The binder covers a surface formed by a helix and neighbouring strands of an NfeD-like C-terminal domain-containing protein from Candidatus Cloacimonadota. Exposed hydrophobic side chains lie here among lysines and arginines. All structures and binding effects below are calculated, and only experiments could confirm them.

Target sequence: MNFSLFVSMFVTIFVIIQQRKKKRMFIVLLRRKCMERLQVDISLLKNLMGREVRIYYLTIDSMSSSETGLIKSVNEDWVLLENKKGKDVLISNDKIIKINTK

Starting minibinder, 64 residues: DEEIQFYLLELVDAVGEEDIERGERIANIIKKIIDENPDKIDKEYIIYFDYIEFNLDLLIKKNQ

The two are predicted to dock like this:
């Protein structure tokens, strides 16, 4: 194996790892800033009581998911949604990304 | 990457300060960046942009 090719491959891998680390650090910073600066207004959520909605929310793994159903209850901490299967889903208010109404 | 990162942070600040005009300007800049390079923008940035934009839209409706 050519020594100079080996060194070039190692530098390339190191650069990729550092770029991924920087991006991960940025996402952590962005999430923290969002949680500190942005608060969901519970009164707007209460206005949607009894309506069929699709709620998009953040999961624990920083992925997004959605649930469609009827808003049954809203408080300072959670929204309770009855999905189309008749099952209750509890969504934390601070994880809500987007609400679409029908 | 560094351009959209900057504007995402500035958008959070604008929404947190309830500066609707600045928030709308920054949101439009981010939309343009995403539209120009849809395959090159990390999906996680788009998810957070949607989250911040949702909060801006709530702020706008609150002031109408």
């Amino acid at each position: 194996m050519n020594f100079s090719l080996f060194v070039s491959m190692f530098v390339t891998i190191f650069v990729i790892i550092q770029q991924r680390k920087k991006k991960r650090m940025f996402i952590v910073l962005l999430r923290r800033k969002c949680m500190e600066r942005l608060q969901v207004d519970i009164s707007l959520l209460k206005n949607l009581m009894g309506r069929e909605v699709r709620i998009y929310y953040l999961t624990i793994d920083s992925m997004s998911s959605s649930e469609t159903g009827l808003i049954k209850s809203v408080n300072e901490d959670w929204v309770l949604l009855e999905n189309k299967k008749g099952k209750d889903v509890l969504i934390s208010n601070d994880k809500i990304i987007k609400i679409n109404t029908k | 990457d560094e351009e959209i990162q900057f504007y995402l942070l500035e958008l959070v600040d604008a929404v947190g300060e309830e500066d609707i005009e600045r928030g709308e300007r920054i949101a439009n800049i981010i939309k343009k960046i995403i539209d120009e390079n849809p395959d090159k923008i990390d999906k996680e940035y788009i998810i957070y942009f949607d989250y911040i934009e949702f909060n801006l839209d709530l702020l706008i409706k609150k002031n109408q």

In the starting model, the binder's first helix lies along target Phe26, Leu30, Cys34 and Leu38, with binder Asp13 reaching target Lys33 and Arg37. Its third helix meets the same target helix and extends to the target's Ile96 to Ile99 stretch. Each variant is built on, and compared with, the best design so far, called the current lead.

## Variant 1: E17D + Y51K

E17D + Y51K is predicted to be strongly advantageous, and this variant becomes the current lead. Binder Glu17 only grazes target Arg37, whereas the shorter Asp17 forms a salt bridge with it. On the third helix, Tyr51 rests against target Cys34, Ile96 and Ile97. Lys51 keeps the Ile97 contact and hydrogen-bonds to the Ile96 backbone, as suits a flexible chain ending in a donor. Binder Asp50 also gains a salt bridge to target Lys98. Either substitution, or both, could account for the gain.

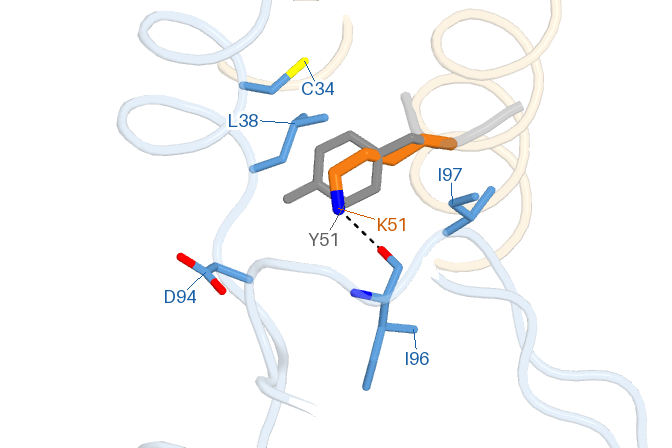
Y51K beside target Cys34, Ile96 and Ile97, with the old side chain gray, the new one orange and target residues blue. Here and below, any dashes link polar atoms that lie close in one sampled model; the text follows the consensus of the predictions, so the two can differ.

## Variant 2: Q5V + L9M + F54V

Together, Q5V + L9M + F54V are predicted to be severely damaging. Binder Val5 still touches target Phe26, but Met9 loses the leucine's contact with that ring. Where binder Phe54 lies against target Lys98 and Ile99, the small Val54 hardly reaches the strand, and the bridge from binder Asp50 to Lys98 disappears. Thinner hydrophobic coverage is a plausible cause.

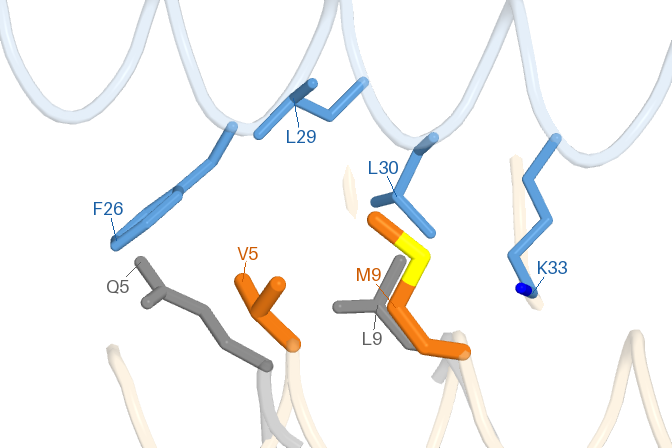
L9M and Q5V near target Phe26, Leu29, Leu30 and Lys33.

## Variant 3: L11G + I46L + Y48F

L11G + I46L + Y48F is predicted to be tolerated, with no clear change, so the lead stays. Binder positions 11 and 46 have no consistent target contact before or after. Phe48 keeps the tyrosine's contacts with target Leu30, Arg31 and Leu58, while exchanging Ile27 for Cys34. A neutral total may conceal opposing effects, since glycine tends to destabilize helices.

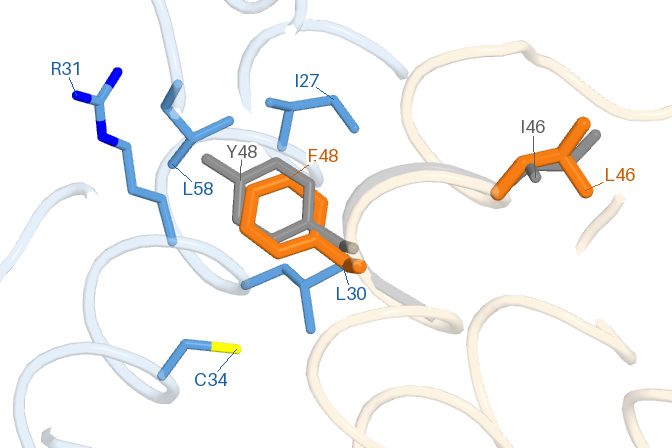
Y48F and I46L with target Ile27, Leu30, Arg31, Cys34 and Leu58.

## Variant 4: Q5E + E44Q + D50E

The combination Q5E + E44Q + D50E is predicted to be advantageous, and all three pass into the new lead. Binder residue 5 stays against target Phe26. Glu44 hydrogen-bonds to target Ser62, while Gln44 bonds to the backbone of Asp61. An amide can donate to a backbone carbonyl and brings no negative charge near that aspartate, which may help. Binder Glu50 loses the salt bridge to target Lys98 in this model, so its contacts suggest no benefit.

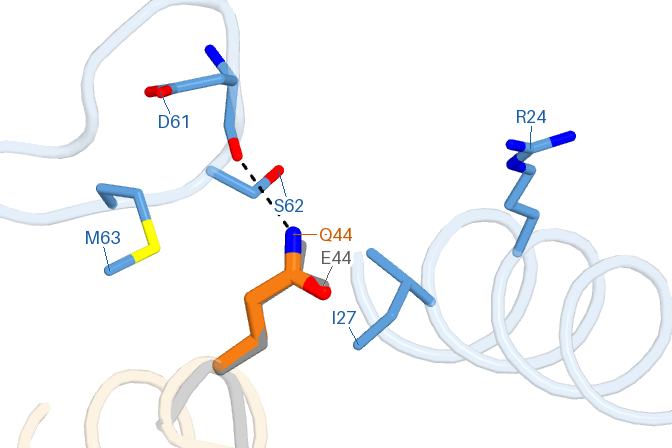
E44Q among target Ile27, Asp61, Ser62 and Met63.

## Variant 5: E5Q

Reverting one position with E5Q is predicted to be tolerated, making no real difference, and the lead keeps Glu5. Both binder side chains lie against target Phe26. Charge seems unimportant here, which points to E44Q, D50E or both as the source of the preceding gain.

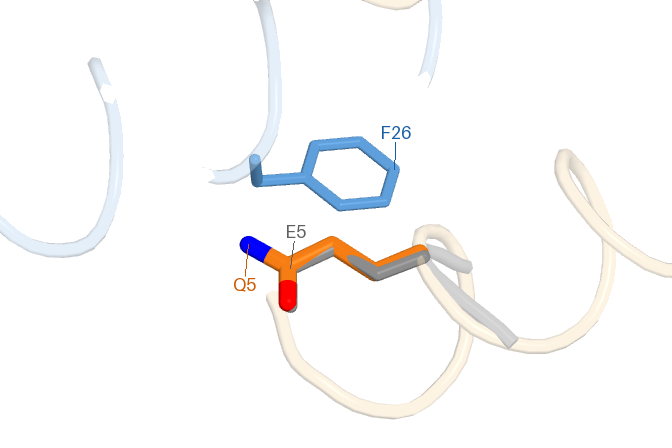
E5Q next to target Phe26.

## Variant 6: V15M + E50F

V15M + E50F is predicted to be highly damaging. In the lead, binder Val15 touches target Leu38, and Glu50 sits at the fringe of target Ile97 and Lys98. The variant cannot be placed reliably on the target, so its contacts are unknown. Methionine may crowd Leu38, or phenylalanine may suit the charged surroundings poorly.

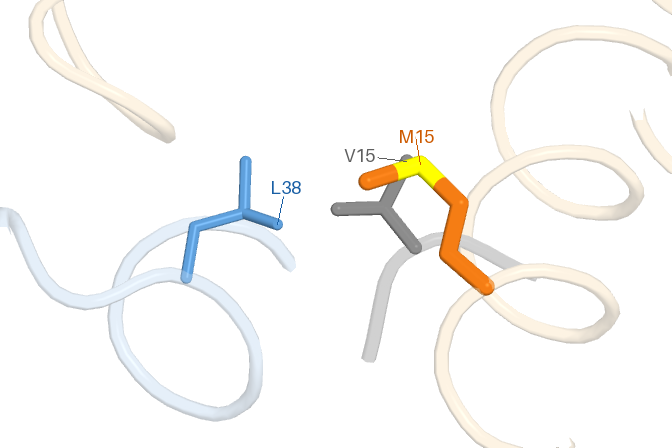
V15M by target Leu38, with the variant superimposed on the lead's pose.

## Variant 7: E50K + F54M

A large damaging effect is predicted for E50K + F54M. Binder Lys50 only skims target Ile97 and brings a like charge toward Lys98. Met54 touches Ile97 but gives up the phenylalanine's contacts with target Lys98 and Ile99. Binder Gln44 also loses its bond to the target Asp61 backbone. Repulsion and loss of the broad ring could each contribute.

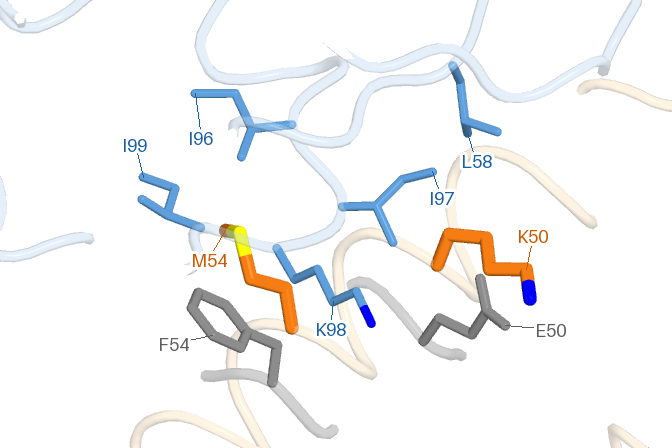
F54M and E50K alongside target Ile97, Lys98 and Ile99.

## Variant 8: K51R

Although it preserves charge, K51R is predicted to be damaging. In the current lead, binder Lys51 hydrogen-bonds to the backbones of target Asp94 and Ile96 and touches target Leu58 and Ile97. Arginine retains Asp94 and Ile97 but loses the others. This site probably fits lysine's compact tip better than a wide, flat guanidinium group.

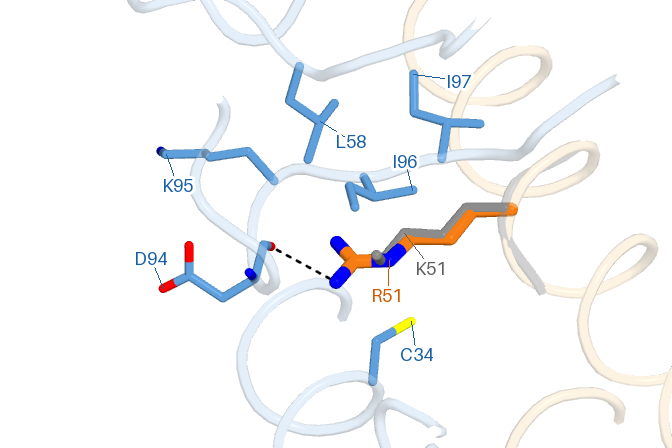
K51R with target Leu58, Asp94, Ile96 and Ile97.

## Variant 9: Y45L + K51I + F54Y

Y45L + K51I + F54Y is predicted to be very damaging. Binder Leu45 keeps target Phe26 but loses Ile27. Ile51 still touches target Ile97, yet its side chain cannot hydrogen-bond to the backbone as lysine's does. Tyr54 retains the contacts with target Lys98 and Ile99 and adds Ile97, so positions 45 and 51 look the likelier causes.

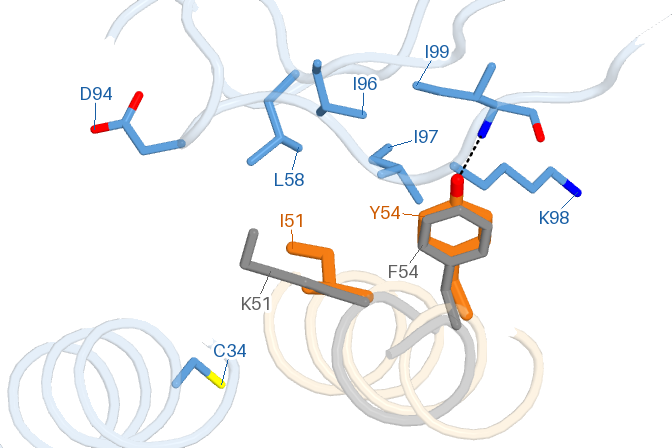
K51I and F54Y near target Asp94, Ile96, Ile97, Lys98 and Ile99.

## Variant 10: Y48F

On its own, Y48F is predicted to be advantageous, and it joins the lead. The binder's ring stays against target Ile27, Leu30, Arg31 and Leu58, gaining Ser62 and giving up Cys34, which binder Lys51 now touches. The tyrosine hydroxyl shows no hydrogen bond to the target, so removing it may spare the cost of burying a polar group. In variant 3, the accompanying substitutions or the earlier background may have hidden this benefit.

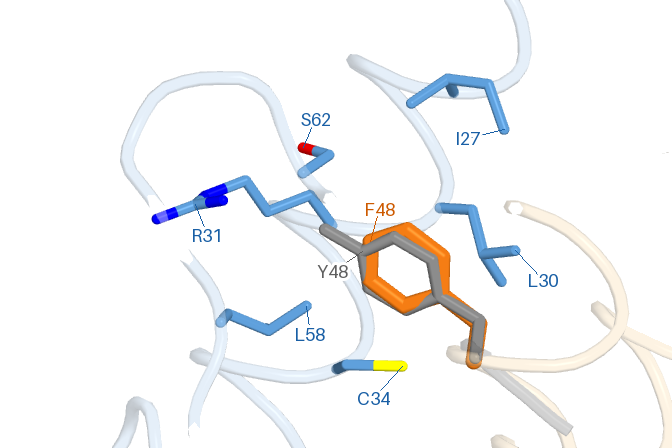
Y48F among target Ile27, Leu30, Arg31, Leu58 and Ser62.

## Variant 11: E5G + Q44K + I47K

The prediction for E5G + Q44K + I47K is that it is severely damaging. No dependable complex emerges. In the lead, binder Glu5 touches target Phe26, Gln44 bonds to the backbones of target Asp61 and Ser62, and Ile47 lies against target Met63, Ser64 and Ile97. Glycine removes a contacting side chain, and the lysines add positive charge facing an already basic target, either of which could hurt.

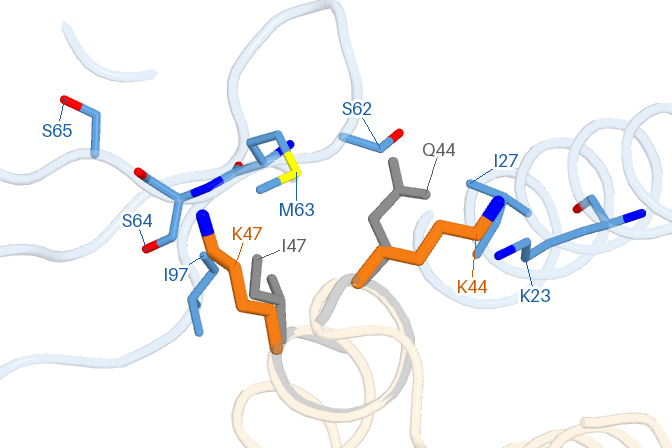
Q44K and I47K near target Ile27, Ser62, Met63 and Ile97, overlaid on the lead's pose.

## Variant 12: G16E

G16E alone is predicted to be strongly damaging. Binder Gly16 makes only glancing contact with target Arg37 and Leu38, while Glu16 forms a salt bridge to Arg37. However, binder Val12 loses target Cys34 and Arg37, and binder Leu8 loses target Phe26. Glycine may let the helices approach closely, so that a larger residue disturbs packing worth more than the new bridge.

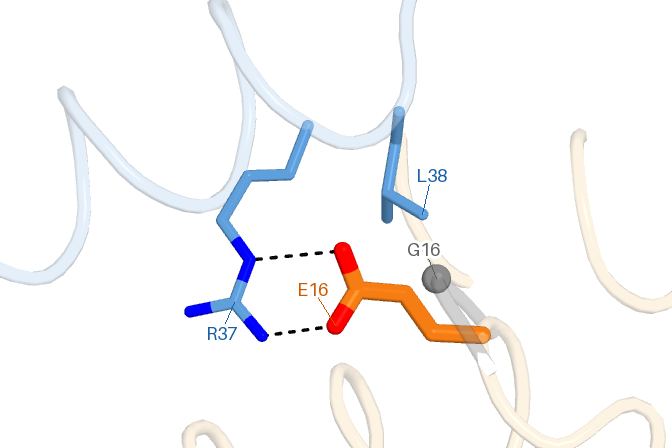
G16E beside target Arg37 and Leu38.

## Variant 13: D13Q

D13Q is predicted to be damaging by a wide margin. Binder Asp13 forms salt bridges with target Lys33 and Arg37, which lie about a helical turn apart. Neutral Gln13 merely brushes Arg37. Because nothing else is substituted, this is good evidence that the model favors a carboxylate here.

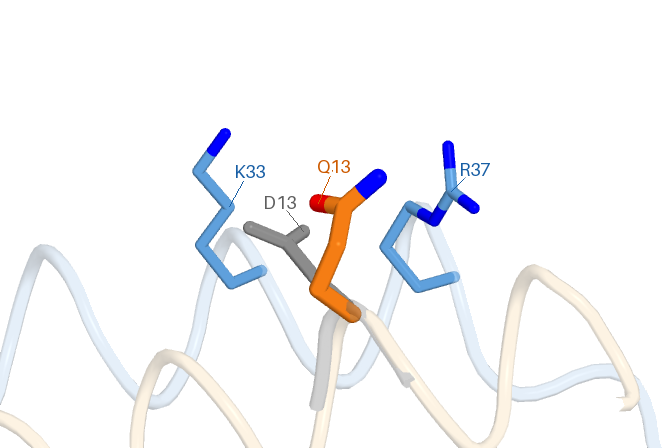
D13Q with target Lys33 and Arg37.

## Variant 14: K51R + F54E + K62E

Combining K51R + F54E + K62E is predicted to be highly damaging. The variant's position on the target is uncertain. Arginine at binder position 51 has already fared worse alone, and Glu54 replaces a ring that covers target Ile97, Lys98 and Ile99 with a charged group. Binder Lys62 scarcely meets target Asp41 in the lead, so its role is unclear.

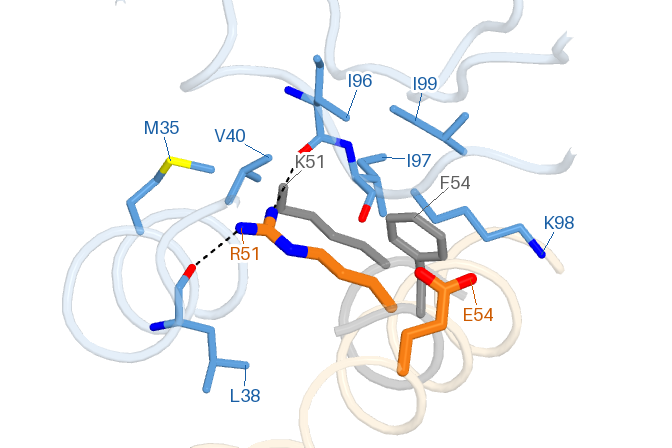
K51R and F54E near target Leu38, Ile96, Ile97, Lys98 and Ile99.

## Variant 15: V12K + Q44Y

For V12K + Q44Y, the predicted effect is large and damaging. The model finds no trustworthy binding arrangement. In the lead, binder Val12 nestles among target Lys33, Cys34, Arg37 and Leu38, where lysine would add both length and like charge. At binder position 44, tyrosine is unlikely to reproduce glutamine's bonds to the target backbone.

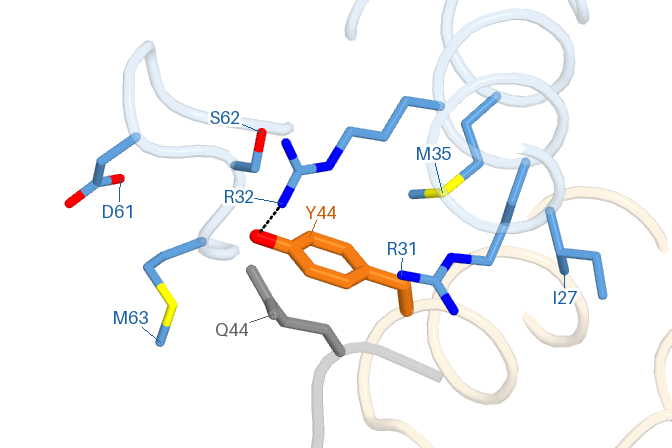
Q44Y with target Ile27, Arg31, Asp61, Ser62 and Met63.

## Variant 16: Q44I + E50F + K51L

Q44I + E50F + K51L is predicted to be very damaging. Its placement is too uncertain to read contacts from. Binder Gln44 and Lys51 both bond to target backbone in the lead, and Glu50, in this lead, forms a salt bridge with target Lys98. None of the hydrophobic replacements can make those interactions, which may explain the result.

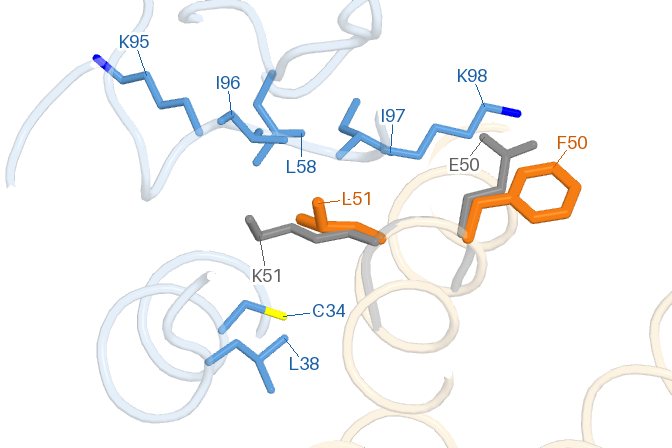
K51L and E50F near target Ile96, Ile97 and Lys98, shown in the lead's pose.

## Variant 17: L8G + D42A + E50L

Heavily damaging is the prediction for L8G + D42A + E50L. No convincing complex is modelled. Glycine removes the binder Leu8 side chain from target Phe26 and Leu30. Alanine in the binder's loop cannot keep Asp42's salt bridge to target Lys23, nor can Leu50 pair with target Lys98. These likely losses cannot be weighed separately.

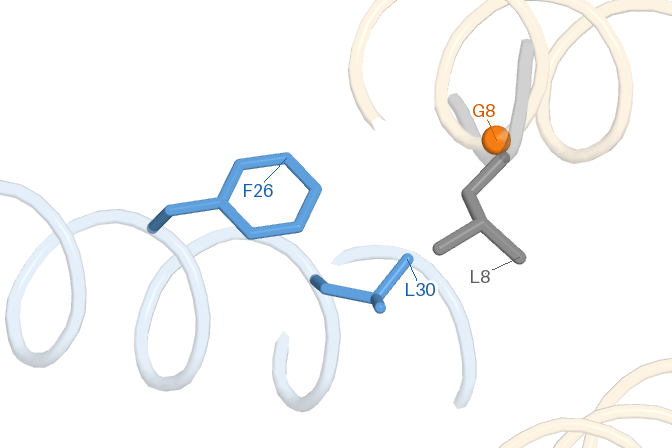
L8G by target Phe26 and Leu30, with the variant placed in the lead's pose.

## Variant 18: E5S + K51M + N55L

E5S + K51M + N55L is predicted to be strongly damaging. Here too, the binding geometry is unresolved. In the lead, binder Glu5 meets target Phe26 and Asn55 meets target Leu38. Methionine resembles Lys51 in shape but lacks the amino group that bonds to target Asp94 and Ile96. That loss fits the other results at position 51, though the accompanying substitutions may matter.

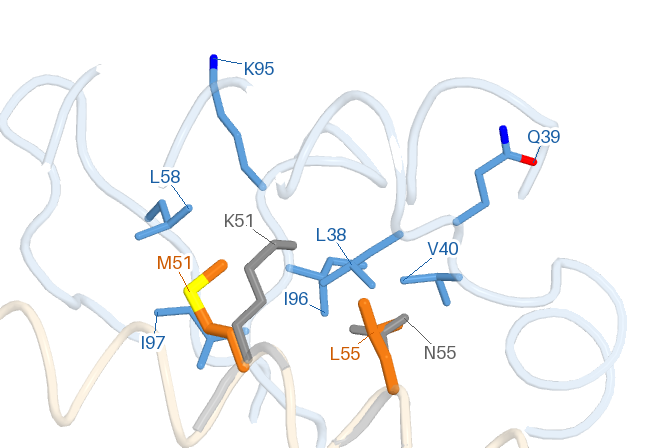
K51M and N55L near target Leu38, Leu58, Ile96 and Ile97, superimposed on the lead's pose.

## Variant 19: L9M

L9M is predicted to be tolerated, with essentially no change, and the lead keeps leucine. Binder Met9 preserves contact with target Phe26, Leu29 and Leu30 and adds Lys33. Either hydrophobic chain seems adequate, suggesting that Q5V or F54V caused the damage in variant 2, although the background differs.

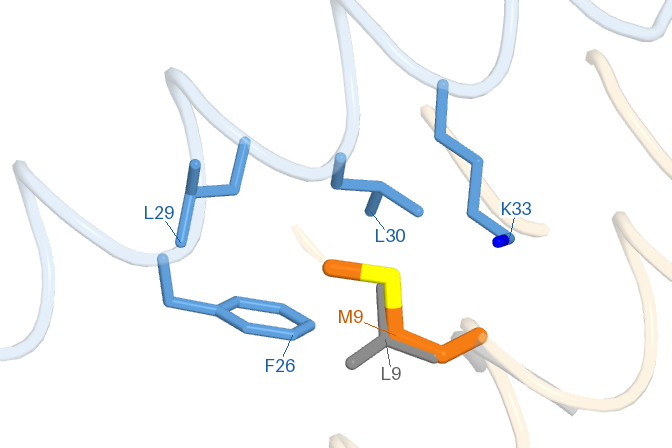
L9M against target Phe26, Leu29, Leu30 and Lys33.

## The resulting design

The best design overall is variant 10, carrying Q5E + E17D + E44Q + Y48F + D50E + Y51K. It is predicted to be strongly advantageous relative to the start, and its interface is modelled with confidence.

Final sequence: DEEIEFYLLELVDAVGDEDIERGERIANIIKKIIDENPDKIDKQYIIFFEKIEFNLDLLIKKNQ

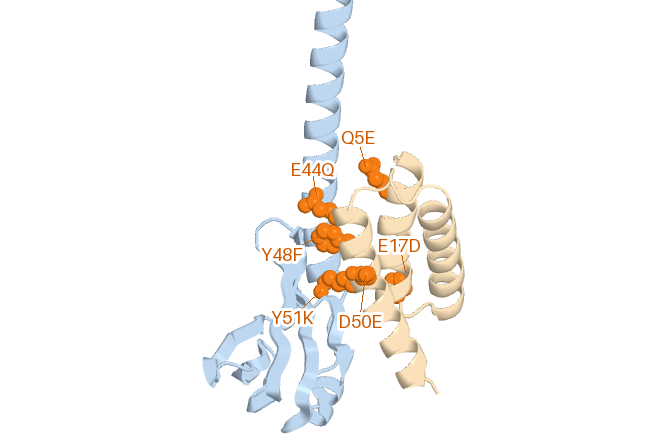
The final complex, with the target pale blue, the binder pale orange and side chains that differ from the start as orange spheres.

## What the target wants from a binder

Along the target helix from Phe26 to Leu38, the predictions favor close hydrophobic coverage. Binder Leu8, Val12, Val15, Tyr45 and Ile52 supply it, with leucine or methionine at position 9 and phenylalanine in preference to tyrosine at 48. Binder Ile47 and Phe54 extend the coverage to the strands, although the case for a ring at 54 rests on combined substitutions.

Acidic binder residues suit the basic rim. Asp13, facing target Lys33 and Arg37, has the clearest support. Binder Asp17, Asp42 and Glu50 pair with target Arg37, Lys23 and Lys98 respectively. Exposed target backbone appears to want well-fitted donors: binder Lys51 for Asp94 and Ile96, and binder Gln44 for Asp61 and Ser62.

The predictions argue against neutralizing binder Asp13, replacing Lys51 even with arginine, or putting glutamate in place of Gly16 to gain a salt bridge. With less certainty, they also discourage hydrophobic replacements for the polar anchors and new lysines facing the target at binder positions 12, 44, 47 and 50.